User: The target is a PqqD family protein from Sphingobacteriaceae. How does this minibinder sit on it?

Target sequence: MLNITSKIIRNSDKFLSSSLGNEIVMMNTTNGTYIGLNEVSSNIWNYLENERTVGEIIDLLLNDYDVSRENCEPQTVECLEKMEKQGIIVVL

Starting binder: MKVKEFLKKVLEILEKNKPKTVEELIELAKEIHKNGSFVYIGIDDGPSEKMYIAVEEYYKSLGYDVKLEDFSKEEKKYLMIIFIAYLLLEELKQ

Predicted starting complex, target first:
């Protein structure tokens, strides 16, 4: 289970990606799954150009969007869990 | 088979078969991507309107009049997969 100190990196070697506007499209090169990231999920992916903790990702989202921490935290964790399930990120 | 060759093959099969209708196009995509999947990840559910417009313009350029709102979730999945394959292949050309 992810918590605010969990360290996250991209699993870039397994995915081919391209951008369309503020959204990212990807393909898992191992199993052929196609993935679309909406604008917010694409921002999380962009924050992960470098290793980040979950807490850092939340702080970046709170800085970029007008949302409460109470609403942002559970949604961010849910998004990261979906990304981990698809293998596009790795929890260290 | 390398990912680039797979993506090229997908688009070449569509060009060679030249499906006459969007429904035939979707059936061909299903055959190419048997057991394939498309996953959309985000805080809200589904692609943006800008993404849908881009998809519709892509198909219009191929001669298909696609309005994504007219299609089921599964049908949209296959229309999205073809477009994503096109975008990824364009990314590899650089």
């Amino acid at each position: 289970m992810l918590n605010i100190t969990s360290k996250i990196i991209r699993n870039s070697d397994k995915f081919l990606s391209s951008s369309l506007g503020n959204e990212i499209v990807m393909m898992n090169t191992t199993n052929g799954t196609y993935i679309g990231l909406n604008e917010v999920s694409s921002n999380i992916w962009n924050y992960l150009e470098n290793e980040r903790t979950v807490g850092e990702i939340i702080d970046l989202l709170l800085n970029d969007y007008d949302v409460s921490r109470e609403n942002c935290e559970p949604q961010t964790v849910e998004c990261l869990e979906k990304m981990e399930k698809q293998g596009i990120i790795v929890v260290l | 088979m390398k990912v680039k060759e797979f993506l090229k093959k997908v688009l070449e099969i569509l060009e060679k078969n030249k499906p006459k209708t969007v429904e035939e196009l979707i059936e061909l995509a299903k055959e190419i991507h048997k057991n394939g999947s498309f996953v959309y990840i985000g805080i809200d559910d589904g692609p943006s309107e800008k993404m849908y417009i881009a998809v519709e313009e892509y198909y219009k350029s191929l001669g298909y009049d696609v309005k994504l709102e007219d299609f089921s979730k599964e049908e949209k999945k296959y229309l999205m997969i073809i477009f994503i394959a096109y975008l990824l292949l364009e990314e590899l050309k650089q």

Advisor: The binder's first strand pairs with the target's strand through backbone hydrogen bonds to Tyr34, Gly36 and Asn38. Its third and fourth helices cover a largely hydrophobic patch that includes target Leu16, Leu20, Val25 and Met27. Every structure and binding change here is computed, not measured.

User: Binder Phe83 rests on target Leu20, and binder Leu92 on target Leu16. With F83K and L92S, would binding get stronger?

Advisor: No, it is predicted to weaken greatly. Both new residues still reach those leucines, but polar side chains probably cover them poorly. Binder Glu91 also loses its hydrogen bond to target Ser18.

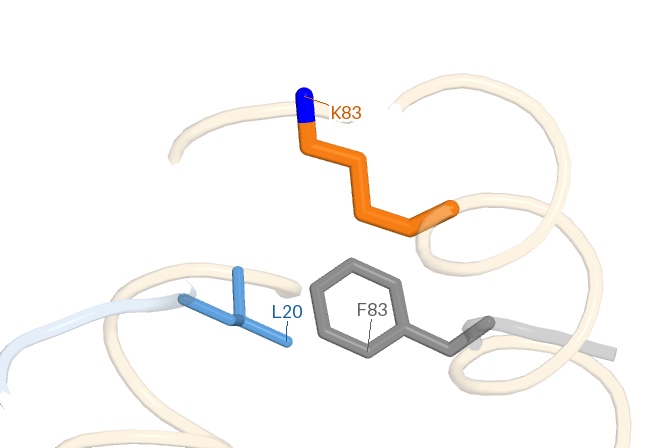
F83K beside target Leu20, with the old side chain gray, the new one orange and target residues blue. The close-ups each come from a single predicted structure, whose polar contacts are dashed; the text counts only contacts that most of the models share.

User: Binder Ser37 hydrogen-bonds to target Thr33 and pairs with Tyr34's backbone, while binder Ile84 lies against target Val25 and Tyr34. Would S37A with I84K disrupt binding?

Advisor: Yes, severely, by prediction. The variant has no reliable modelled placement, so its contacts are unknown. Burying lysine against hydrophobic residues is a plausible cause, though S37A may contribute.

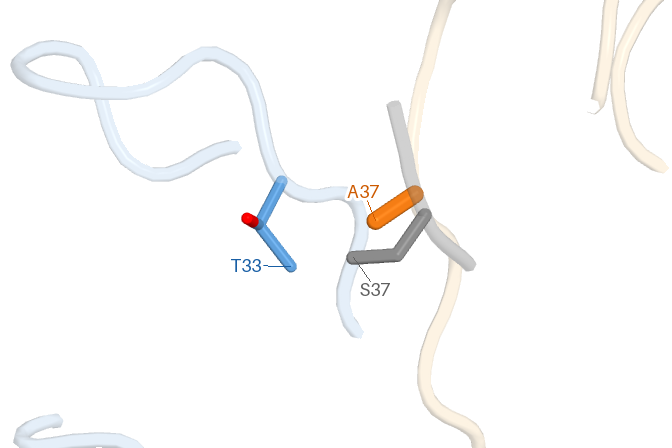
S37A shown with target Thr33.

User: What do S37K and E91K do to affinity? Binder Ser37 has those same partners, and binder Glu91 hydrogen-bonds to target Ser18.

Advisor: They raise predicted affinity, and this variant becomes the parent. Binder Lys37 keeps the backbone pairing and leans on target Thr33. Binder Lys91 touches target Ser18 and hydrogen-bonds to Ser17's backbone. Added positive charge may suit this acidic target, but neither mutation can be credited alone.

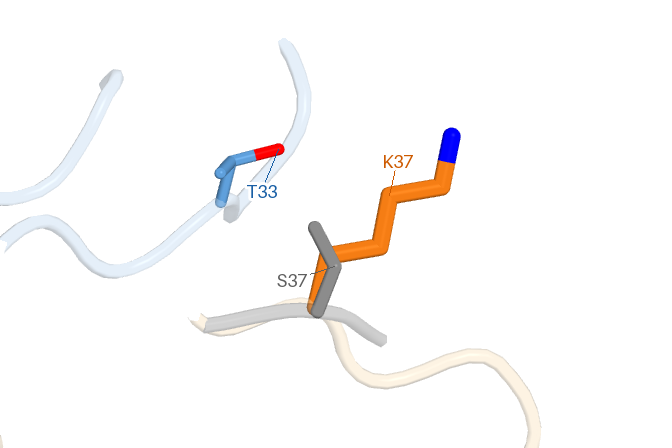
S37K next to target Thr33.

User: Is F83K with L88M likely to make the binder stickier? Its Phe83 covers target Leu20, and its Leu88 touches target Leu16, Ser17, Ser18 and Met27.

Advisor: No, likely less sticky. Binder Met88 additionally reaches target Val25, but binder Leu87 loses that contact. Lysine again seems a poor partner for target Leu20, although the methionine could share the blame.

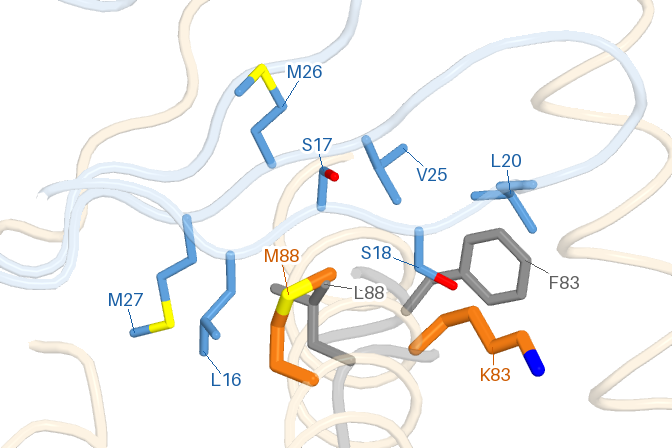
L88M and F83K with target Leu16, Ser18, Leu20, Val25 and Met27.

User: Binder Val3 touches target Thr29, and binder Met51 now spans target Leu20, Glu23 and Val25. Which way would V3T with M51R move binding?

Advisor: Sharply downward, in the prediction. Binder Thr3 gains a hydrogen bond to target Thr29's backbone, but binder Arg51 only grazes target Glu23. Losing methionine's hydrophobic cover is the likelier cost, and binder Tyr40 sheds several contacts too.

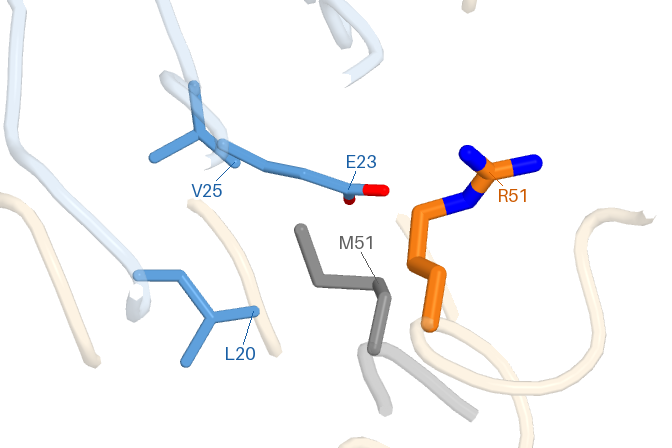
M51R near target Leu20, Glu23 and Val25.

User: Binder Lys91 meets target Ser18 and the backbone of Ser17. Does K91R disrupt association?

Advisor: Yes, modelled association weakens. Arginine keeps both interactions and adds target Leu16, so the contacts don't explain the loss. Positive charge alone is apparently not enough here.

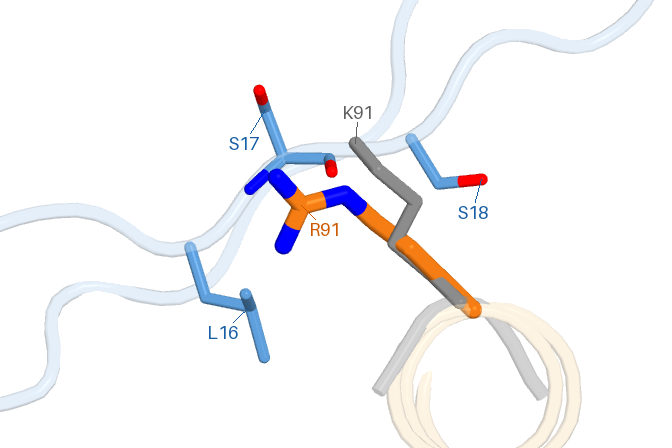
K91R with target Leu16, Ser17 and Ser18.

User: Binder Tyr40 lies along target Gly36, Leu37 and Asn38, hydrogen-bonding to Glu23 and Asn38's backbone. Binder Ala54 touches target Leu20. Would Y40N with A54V strengthen binding?

Advisor: No, it is expected to be much weaker. Binder Asn40 hardly reaches target Gly36, while binder Val54 still meets target Leu20. Losing the broad aromatic ring probably matters most, though valine could also crowd its site.

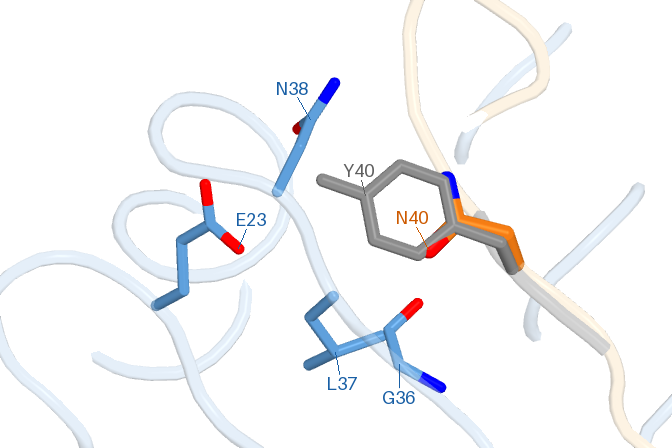
Y40N beside target Glu23, Gly36, Leu37 and Asn38.

User: Would L92R disrupt binding, given that binder Leu92 sits against target Leu16?

Advisor: Yes, predicted binding drops. Arginine still touches that leucine, but a charged side chain probably suits it less well. This fits the earlier variant carrying L92S.

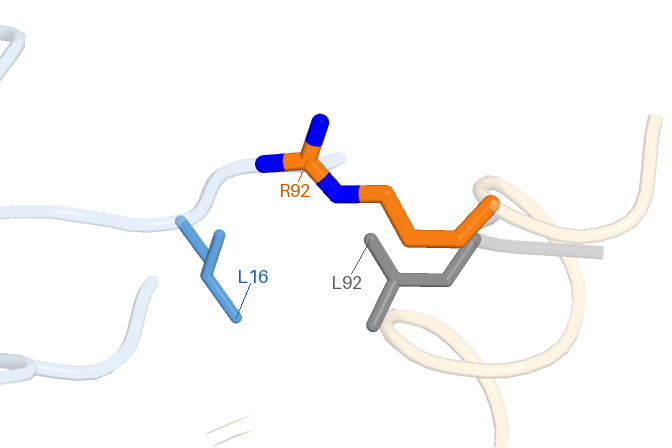
L92R against target Leu16.

User: What do V3A and M51R do to affinity? Binder Val3 contacts target Thr29, and binder Met51 contacts target Leu20, Glu23 and Val25.

Advisor: They reduce predicted affinity greatly. Binder Ala3 still touches target Thr29, and binder Arg51 now forms a salt bridge with target Glu23. That apparently cannot replace packing on Leu20 and Val25, though both M51R variants also alter binder Val3.

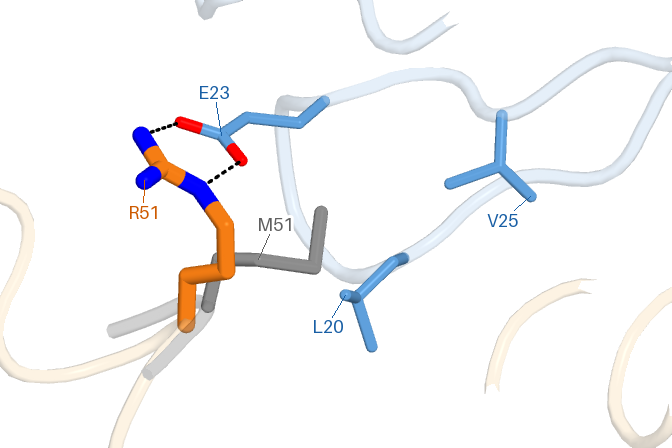
M51R with target Leu20, Glu23 and Val25.

User: Binder Gly42 just brushes target Asn38, Ser41 and Lys82, and binder Ala85 touches target Tyr34. Are G42K and A85R likely to make it stickier?

Advisor: No, likely less sticky. Binder Lys42 settles against target Asn38 and binder Arg85 hydrogen-bonds to target Tyr34, but binder Val3 leaves target Thr29. The loop may need glycine's flexibility, or either site may lack room.

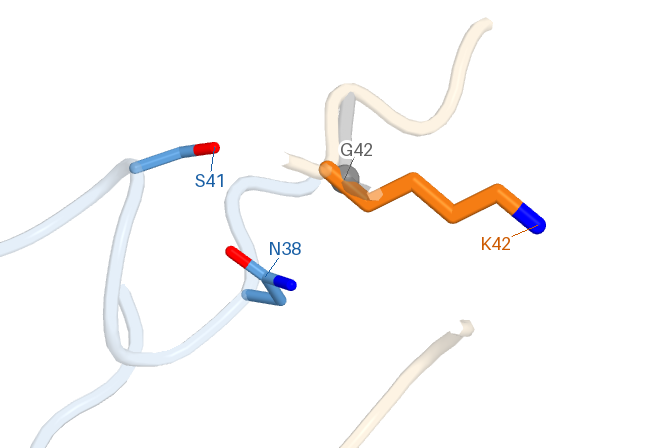
G42K near target Asn38 and Ser41.

User: Binder Met51 covers target Leu20, Glu23 and Val25, whereas binder Glu74 has no stable partner on the target. Where would M51I with E74K move binding?

Advisor: Downward, as computed. Binder Ile51 keeps target Leu20 and Glu23 but misses Val25, and binder Lys74 finds no lasting contact. Methionine's reach may matter as well as its hydrophobicity, though E74K could act indirectly.

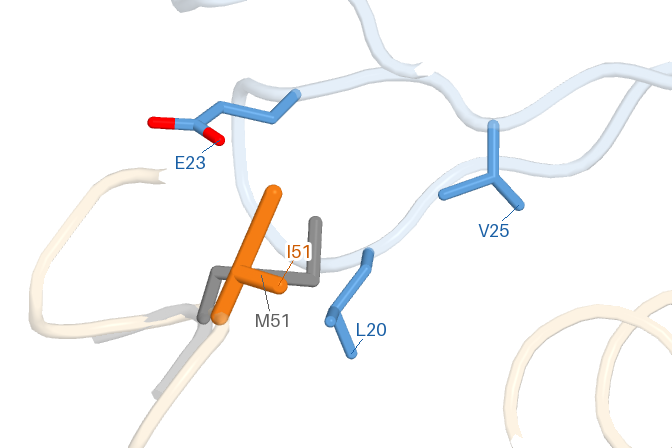
M51I beside target Leu20, Glu23 and Val25.

User: Binder Phe38 lies on target Tyr34 and Ile35. Binder Val39 pairs with the target backbone at Tyr34 and Gly36 and touches Gln86. Does F38E with V39Y disrupt association?

Advisor: Yes, the predicted disruption is large. Binder Tyr39 keeps the pairing and adds target Thr33 and Ile35, but binder Glu38 scarcely meets target Tyr34, and binder Tyr40 loses several contacts. Backbone pairing seems to need the aromatic packing alongside it.

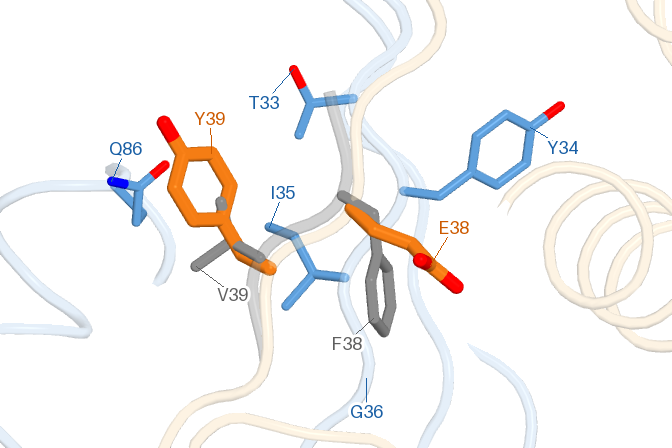
V39Y and F38E with target Thr33, Tyr34, Ile35, Gly36 and Gln86.

User: Binder Ile81 leans on target Tyr34. If it carried I81M, would binding get stronger?

Advisor: Yes, it is predicted to strengthen, and this becomes the parent. Methionine stays on target Tyr34, which regains a hydrogen bond from binder His33, although binder Tyr40 loses its bond to target Glu23. A flexible, unbranched side chain may fit the ring better.

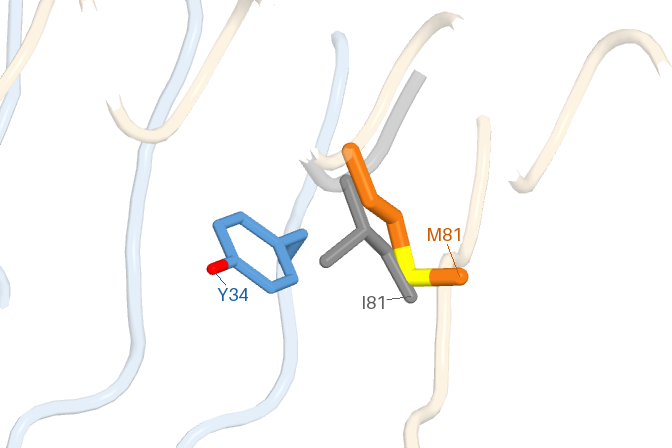
I81M against target Tyr34.

User: Binder Lys8 has no consistent target contact, and binder Ile43 touches target Val40 and Gln75. Would K8E with I43E disrupt binding?

Advisor: No, modelled binding improves, so both mutations pass into the parent. Binder Glu8 stays away from the target, and binder Glu43 only skims target Asn38. Binder Phe38 regains target Ile35 as other contacts shift, but nothing clearly explains the gain or singles out either mutation.

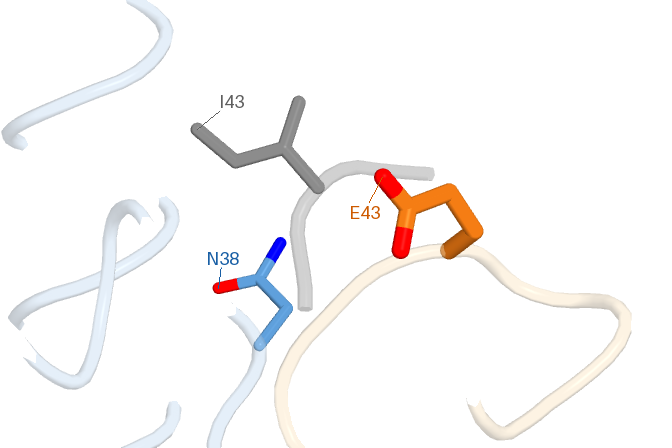
I43E near target Asn38, with the old binder laid onto the new pose.

User: Neither binder Ile32 nor Glu90 regularly touches the target. What do I32V and E90M do to affinity?

Advisor: They leave predicted affinity about the same, and the parent stays. Neither replacement finds a steady contact, which probably explains the indifference.

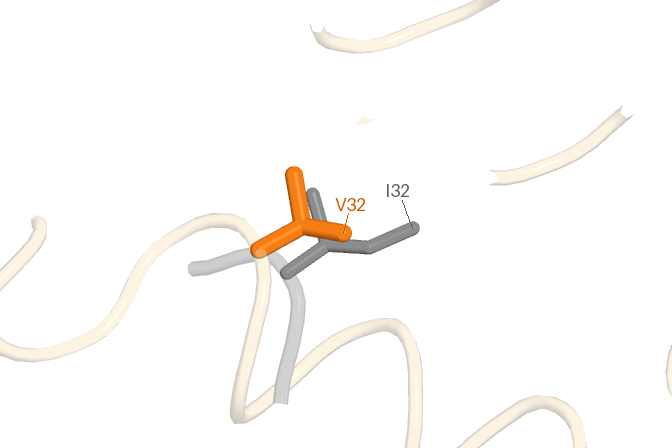
I32V, with no target residue close enough to draw.

User: Binder Leu88 sits among target Leu16, Ser17, Ser18 and Met27. Is L88F likely to make the binder stickier?

Advisor: No, likely far less sticky. Phenylalanine also reaches target Val25 and Met26, but binder Leu87 loses target Leu20 and Val25. The ring probably crowds its neighbor off the surface, echoing the variant with L88M.

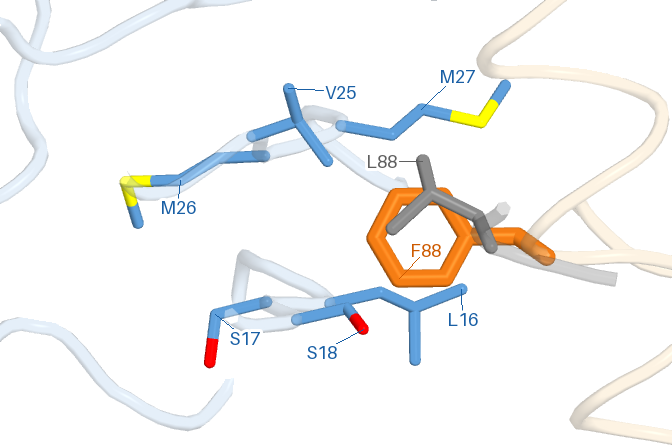
L88F among target Leu16, Ser17, Ser18, Val25, Met26 and Met27.

User: Which design comes out best overall?

Advisor: The one carrying K8E, S37K, I43E, I81M and E91K. It is predicted to bind far better than the start, with a confidently modelled interface.

Final binder: MKVKEFLEKVLEILEKNKPKTVEELIELAKEIHKNGKFVYIGEDDGPSEKMYIAVEEYYKSLGYDVKLEDFSKEEKKYLMMIFIAYLLLEKLKQ

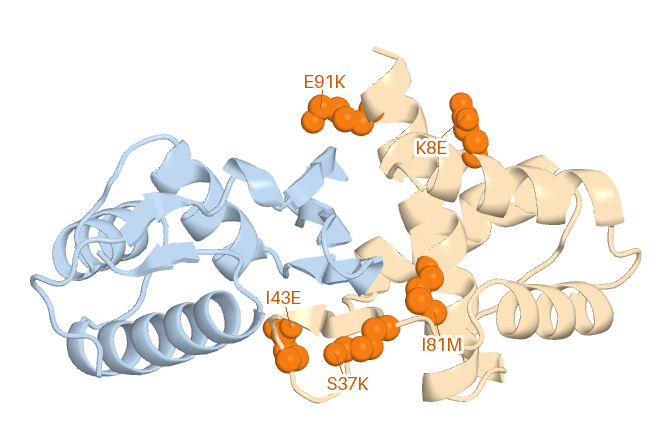
The final complex, with the target pale blue, the binder pale orange and side chains that differ from the start as orange spheres.

User: What does this target want from a binder?

Advisor: The predictions favor a binder strand, residues 37 to 41, paired with the target backbone at Tyr34, Gly36 and Asn38, with aromatic side chains at binder positions 38 and 40.

They also favor fitted hydrophobic cover. That means binder Met51 and Phe83 on target Leu20, binder Met81 and Ile84 on target Tyr34, and binder Leu87 across target Leu20 and Val25. Binder Leu88 and Leu92 cover the target's Leu16 region. Lysines at binder positions 37 and 91 help as a pair, as do glutamates at 8 and 43.

The predictions argue against charged or small polar residues over the hydrophobic patch, extra bulk at binder position 88, and arginine at 91. Positions changed only in pairs are less certain. Throughout, an added contact or salt bridge does not guarantee better predicted binding, especially when existing packing is lost.